The binder covered a face of β-strands on the UPF0237 protein HMPREF1143_1100 from Bacillota, together with a helix near that protein's C-terminus. Valine, isoleucine and threonine lined the strands, interspersed with aromatic, polar and charged residues, while the helix presented mostly hydrophobic side chains. An 87-residue minibinder lay on this surface, mainly through its second and third helices.

Target sequence: MNAVVTVVGKDMVGIIHKVSGKLLEHNLNILDINQSVVGDYFTMIMLIDITNIGENFEKLCSEFDEIGKEIGQKIIIQHENLFNAMHTI

Starting binder sequence: SEKERELELLRKAREAFERMKERLYKLAEKHMPKAYEALKRLFATLEKLAEEFIEEGEIIKPLLLYIALYNFAKKMKRRIEEAVAAQ

All structures and outcomes described here came from computer models, and none was checked in the laboratory.

## Candidate 1: Arg41Pro

Arg41, in the binder's second helix, lay against target Glu80 and formed a salt bridge with it. With proline in its place, the binder was predicted to bind more weakly than the starting design. Pro41 only grazed target Gln78. Losing the charge pair probably hurt, and proline may also have strained the helix.

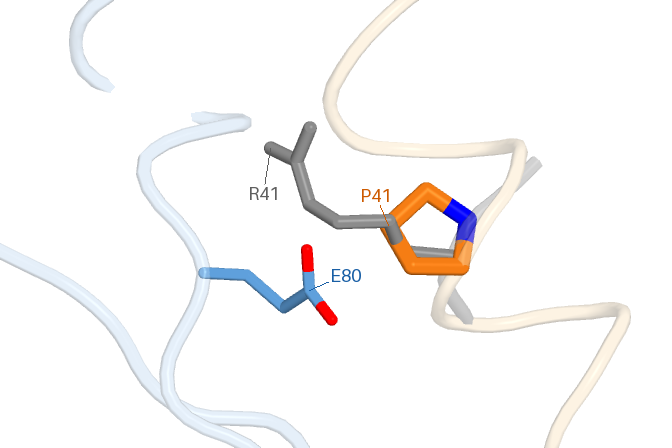
Arg41Pro is shown near target Glu80, with the old side chain gray, the new one orange and the target residue blue. Only one of the repeated predictions is pictured each time, with dashes for its possible hydrogen bonds; the description keeps to bonds found in a majority of the models.

## Candidate 2: Leu49Tyr and Leu65Arg

Leu49 in the second helix rested on target Lys74 and Ile76, while Leu65 in the third lightly brushed target Thr6, Val8 and Thr43. Substituting tyrosine and arginine, respectively, weakened predicted binding. Tyr49 kept the same partners, and Arg65 reached Val8 and hydrogen-bonded to the Lys74 backbone. However, binder Phe53 lost Val8 and Lys74, and binder Lys61 lost Val8. Either larger side chain may have displaced its neighbors.

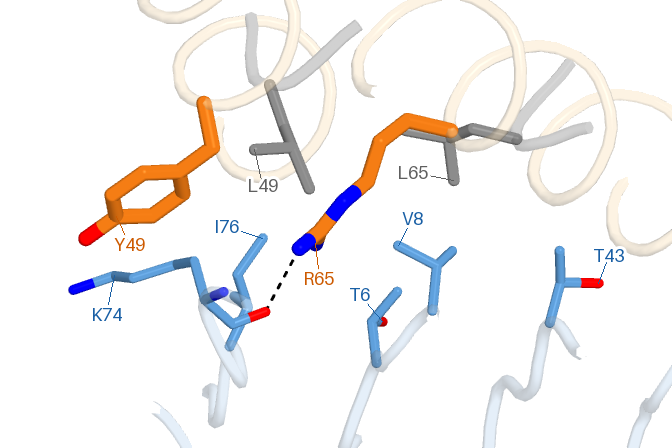
Leu49Tyr and Leu65Arg appear with target Thr6, Val8, Thr43, Lys74 and Ile76.

## Candidate 3: Phe53Tyr

This substitution added a hydroxyl to a second-helix ring that touched target Val8 and Lys74. Predicted binding was essentially unchanged, and the starting design was kept. Tyr53 held on to Val8 but left Lys74, suggesting some latitude in how the ring could sit.

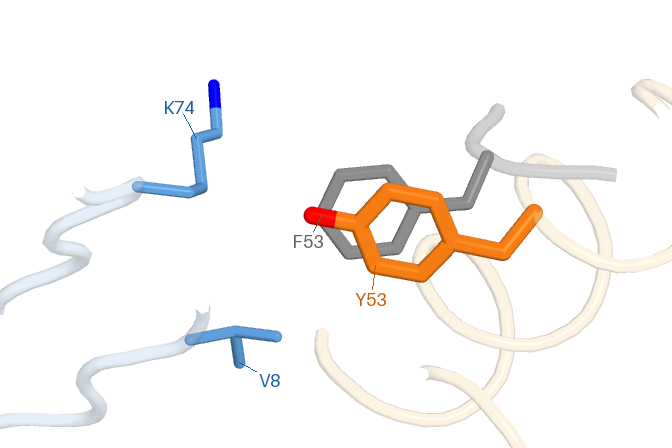
Phe53Tyr is drawn beside target Val8 and Lys74.

## Candidate 4: Leu46Gly

Leu46 reached from the second helix to target Thr6. The glycine variant was predicted to bind more weakly. It made no lasting contact there, so it probably left a gap, and glycine's flexibility may also have destabilized the helix.

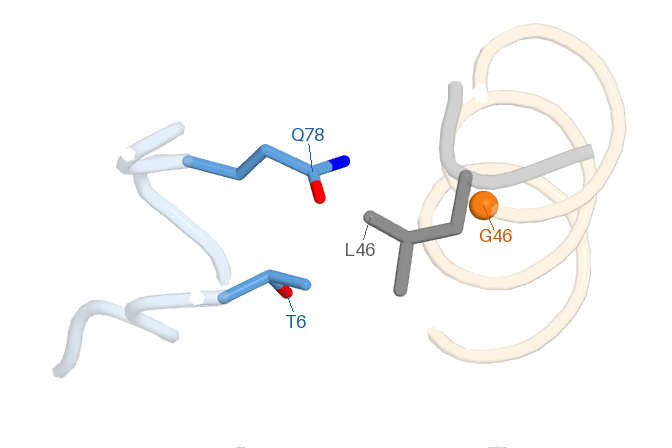
Leu46Gly is shown with target Thr6 and Gln78.

## Candidate 5: Phe53Tyr and Arg79Ile

Phe53Tyr, beside target Val8 and Lys74, was paired with Arg79Ile in the third helix, where arginine formed a salt bridge with target Asp32 and touched target Met86. Weaker binding was predicted. Tyr53 retained only Val8, and Ile79 only Met86. Since Phe53Tyr alone had been neutral, the likelier cause was losing the salt bridge with little in return.

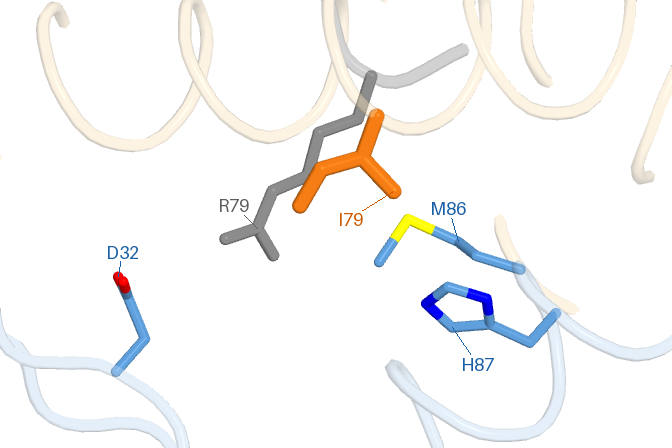
Arg79Ile appears with target Asp32, Met86 and His87.

## Candidate 6: Arg41Ile

Isoleucine replaced the arginine paired with target Glu80. This candidate was predicted to bind far more weakly. Ile41 scarcely reached target Gln78, and binder Phe72 and Ile80 came away from target Leu82 and Met86, respectively. Beyond removing the charge, a β-branched side chain may have shifted how the binder sat against the target's helix.

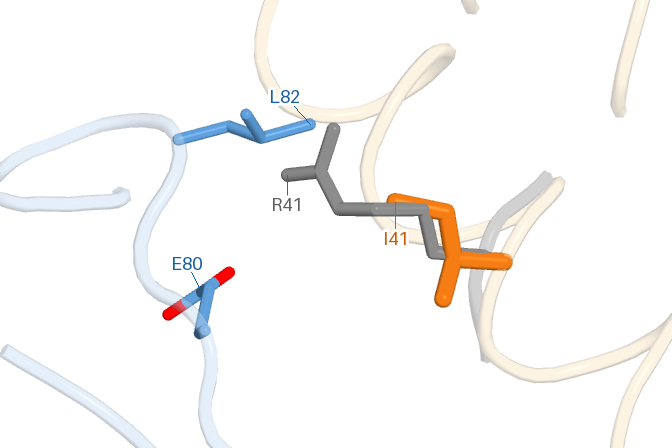
Arg41Ile is drawn near target Glu80 and Leu82.

## Candidate 7: Leu42Lys

Leu42, in the second helix, sat against target Val4. Lysine there made predicted binding much weaker. The complex could not be modelled reliably, so the new contacts were unknown. A plausible reason was the cost of burying a charge against a hydrophobic patch.

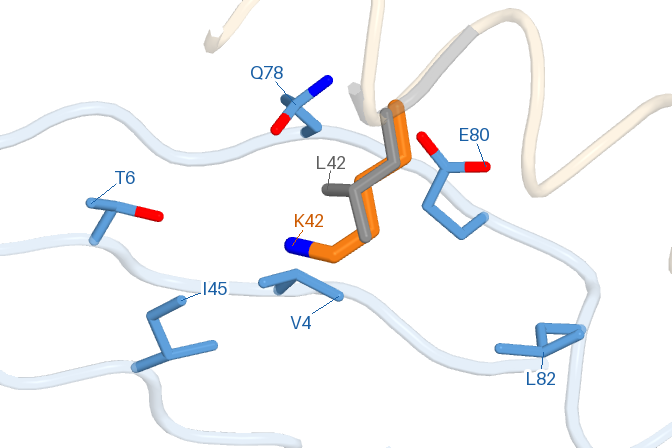
Leu42Lys is shown among target Val4, Thr6, Ile45, Gln78, Glu80 and Leu82.

## Candidate 8: Arg41Tyr and Leu69Ile

Tyrosine replaced the arginine bridging to target Glu80, and isoleucine replaced third-helix Leu69, which just skimmed target Ile45. The result was predicted to bind more weakly. Tyr41 made only glancing contact with target Gln78 and Glu80, and Ile69 remained marginal. The earlier substitutions at position 41 pointed to the missing salt bridge, although Leu69Ile was not tried alone.

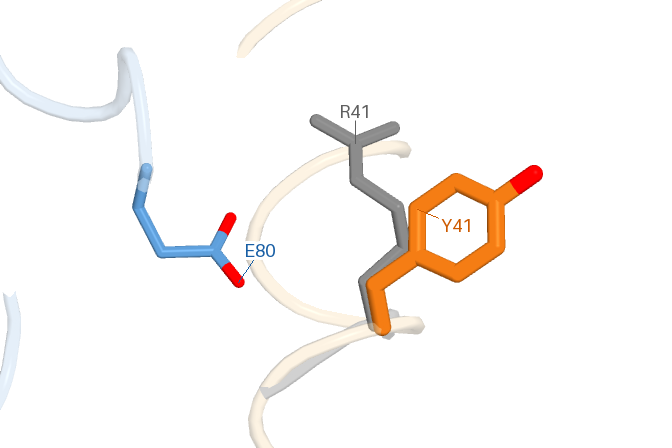
Arg41Tyr appears next to target Glu80.

## Candidate 9: Leu64Val

Leu64, in the third helix, lay among target Val38, Tyr41, Phe42 and Thr43. With valine there, the binder was predicted to bind far more tightly, and it became the best design so far. Val64 kept all those partners except Phe42, while binder Phe72 gained target Asn34 and Leu47. The shorter side chain may have let the helix settle better onto the strands.

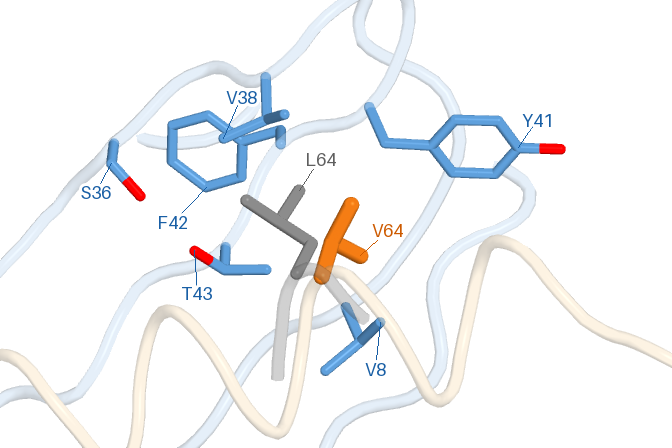
Leu64Val is drawn with target Val8, Ser36, Val38, Tyr41, Phe42 and Thr43.

## Candidate 10: Arg79Trp

With Val64 carried forward, tryptophan replaced the arginine paired with target Asp32. Predicted binding stayed about level, and the substitution was not kept. Trp79 spread across target Asp32, Leu47, Phe83 and Met86. Its broad ring apparently made up for the salt bridge in a way the smaller isoleucine had not.

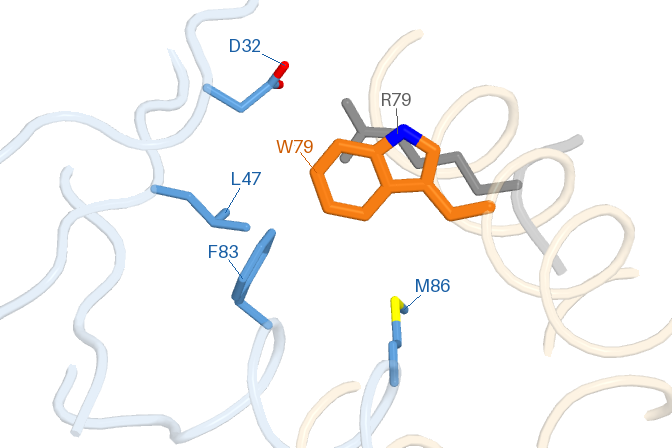
Arg79Trp is shown with target Asp32, Leu47, Phe83 and Met86.

## Candidate 11: Lys61Val and Lys75Tyr

Both substitutions fell in the third helix, where Lys61 leaned on target Val8 and Tyr41, and Lys75 made a salt bridge to target Asp32 and a hydrogen bond to target Asn34. The candidate was predicted to bind more weakly than the best design so far. Val61 no longer reached Val8. Tyr75 touched Asn34 and hydrogen-bonded to Asp32, but could not offset its charge. Either loss could have been responsible.

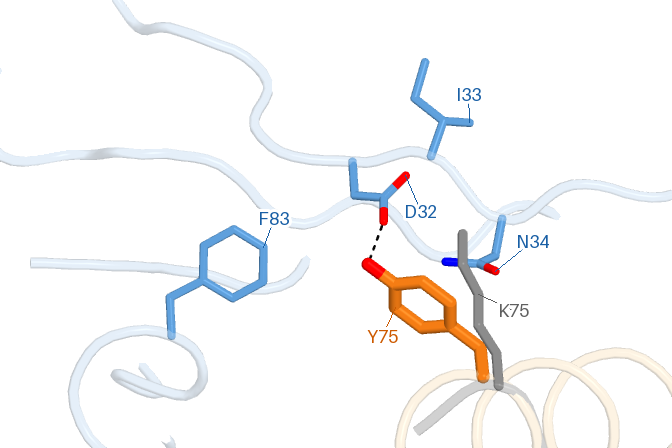
Lys75Tyr appears with target Asp32, Ile33, Asn34 and Phe83.

## Candidate 12: Ala68Glu

Ala68, in the third helix, touched target Thr43. Glutamate made no appreciable difference to predicted binding, so alanine stayed. Glu68 added contacts with target Asn34, Gln35 and Ile45, and hydrogen bonds to target Ser36 and the Gln35 backbone. These may only have repaid the cost of stripping water from the carboxylate.

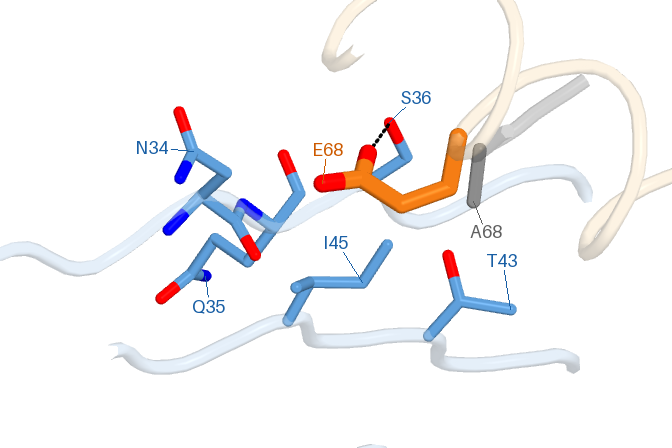
Ala68Glu is drawn among target Asn34, Gln35, Ser36, Thr43 and Ile45.

## Candidate 13: Ala38Glu

In the second helix, Ala38 rested on target Leu82. Predicted binding fell sharply when it became glutamate. Glu38 still touched Leu82 and hydrogen-bonded to the backbone of target Asn81, but it placed a negative charge beside target Glu80. Binder Arg41 also lost its salt bridge. Repulsion and the broken pair probably outweighed the new hydrogen bond.

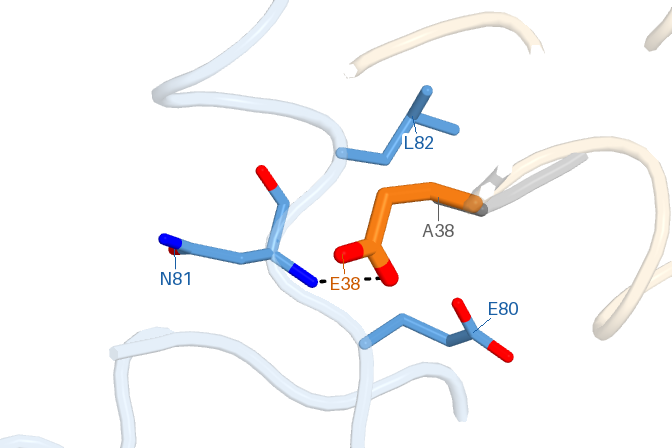
Ala38Glu is shown beside target Glu80, Asn81 and Leu82.

## Candidate 14: Ile60Met

Ile60, early in the third helix, met target Tyr41. The methionine variant was predicted to bind more tightly and became the best design so far, carrying Met60 and Val64. Met60 had the same partner, so the contacts did not explain the gain, though a flexible sulfur-containing chain may have fitted the ring better.

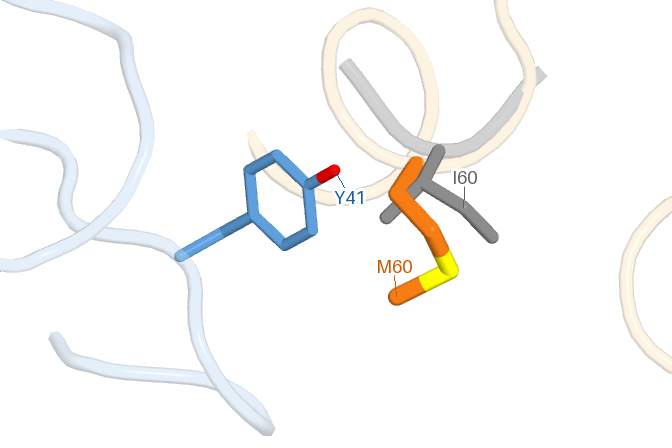
Ile60Met appears next to target Tyr41.

## Candidate 15: Leu69Met

Methionine replaced binder Leu69, at the fringe of target Ile45. This candidate was predicted to bind about as tightly as the best design so far and was set aside. Met69 also only skimmed Ile45, consistent with a minor role at the interface.

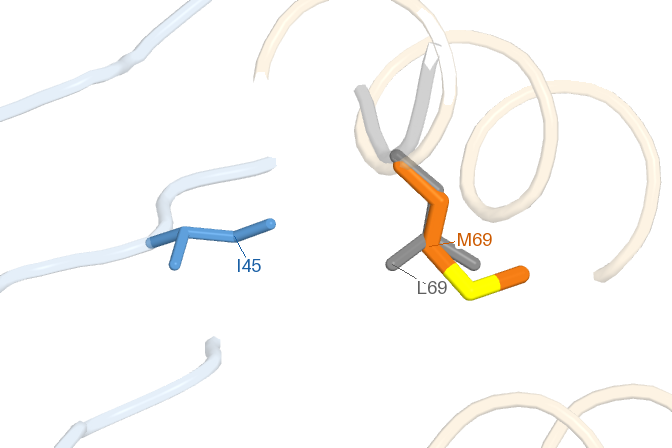
Leu69Met is drawn near target Ile45.

## Candidate 16: Leu63Ala and Arg79Trp

In the third helix, Leu63 had no persistent target contact, and Arg79 paired with target Asp32. Changing them to alanine and tryptophan tightened predicted binding, and both were carried forward in the best design so far. Ala63 stayed clear of the target. Trp79 covered target Asp32, Leu47, Phe83, Met86 and His87, and binder Met76 gained Met86.

Broader packing may have helped, but Arg79Trp alone had been neutral in an earlier background, and Leu63Ala, which could have acted indirectly, was never tried alone. The gain could therefore be credited only to the pair.

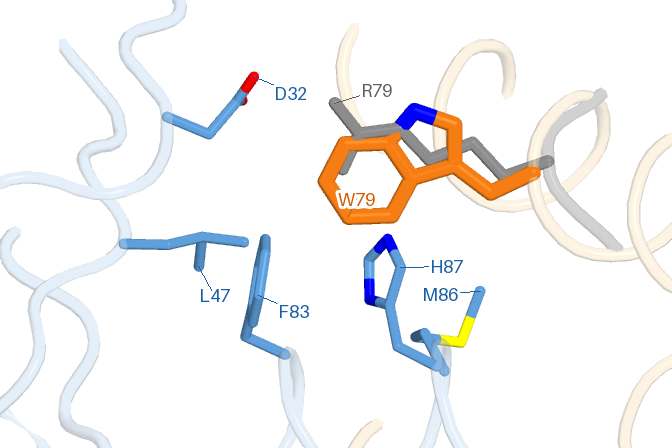
Arg79Trp is shown among target Asp32, Leu47, Phe83, Met86 and His87.

## Candidate 17: Arg41Leu

Leucine took the place of the arginine salt-bridged to target Glu80. The prediction was for weaker binding, with Leu41 only brushing target Gln78. Because leucine suits helices well, this strengthened the inference that the position needed arginine's charge and reach.

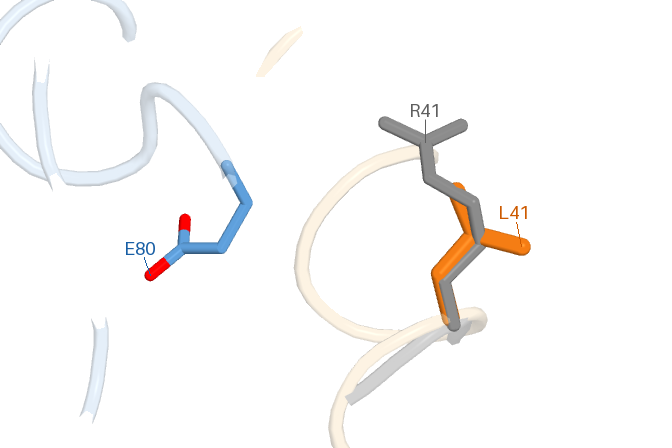
Arg41Leu appears with target Glu80.

## Candidate 18: Leu49Glu

Binder Leu49, lying on target Lys74 and Ile76, was changed to glutamate. Predicted binding hardly moved, and leucine was retained. Glu49 kept both partners and formed a salt bridge with Lys74, while binder Lys61 and Leu65 lost target Val8. The new charge pair may have been offset by desolvation and lost packing.

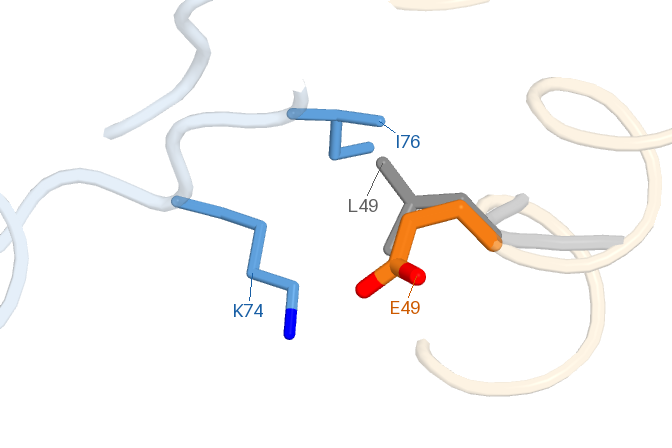
Leu49Glu is drawn beside target Lys74 and Ile76.

## What the target favored

The overall best was candidate 16, which carried Ile60Met, Leu63Ala, Leu64Val and Arg79Trp. It was predicted to bind far more tightly than the starting design, and its interface was modelled with confidence.

Final binder sequence: SEKERELELLRKAREAFERMKERLYKLAEKHMPKAYEALKRLFATLEKLAEEFIEEGEIMKPAVLYIALYNFAKKMKRWIEEAVAAQ

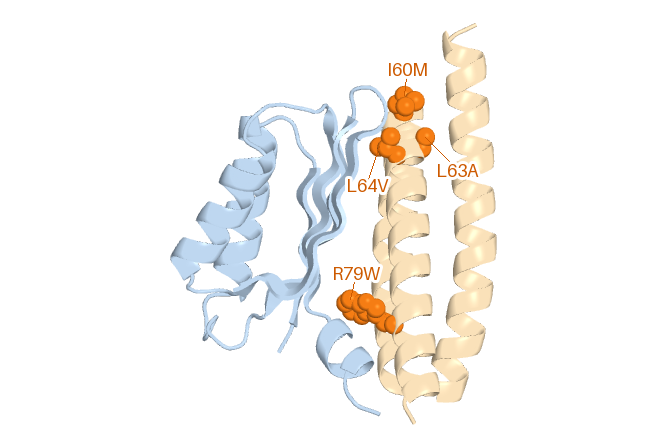
The final complex shows the target in pale blue and the binder in pale orange, with side chains that differ from the start as orange spheres.

Across the strands, the predictions favored hydrophobic side chains of well-matched size: binder Leu42 on target Val4, Leu46 on target Thr6, Met60 on target Tyr41, and especially the compact Val64 among target Val38, Tyr41 and Thr43. Either phenylalanine or tyrosine served at binder position 53.

The clearest polar preference was for binder Arg41 opposite target Glu80, with alanine rather than an acid at nearby position 38. Beside target Asp32, binder position 79 accepted either arginine's charge or tryptophan's broad ring, with tryptophan ahead when accompanied by Ala63. Keeping binder Lys61 and Lys75 was also favored, though they were only changed together.

The predictions argued against an uncharged residue at binder position 41, lysine at 42, glycine at 46 and the combined enlargement of 49 and 65. Extra polar contacts from glutamate at 49 or 68 were tolerated but brought no predicted gain.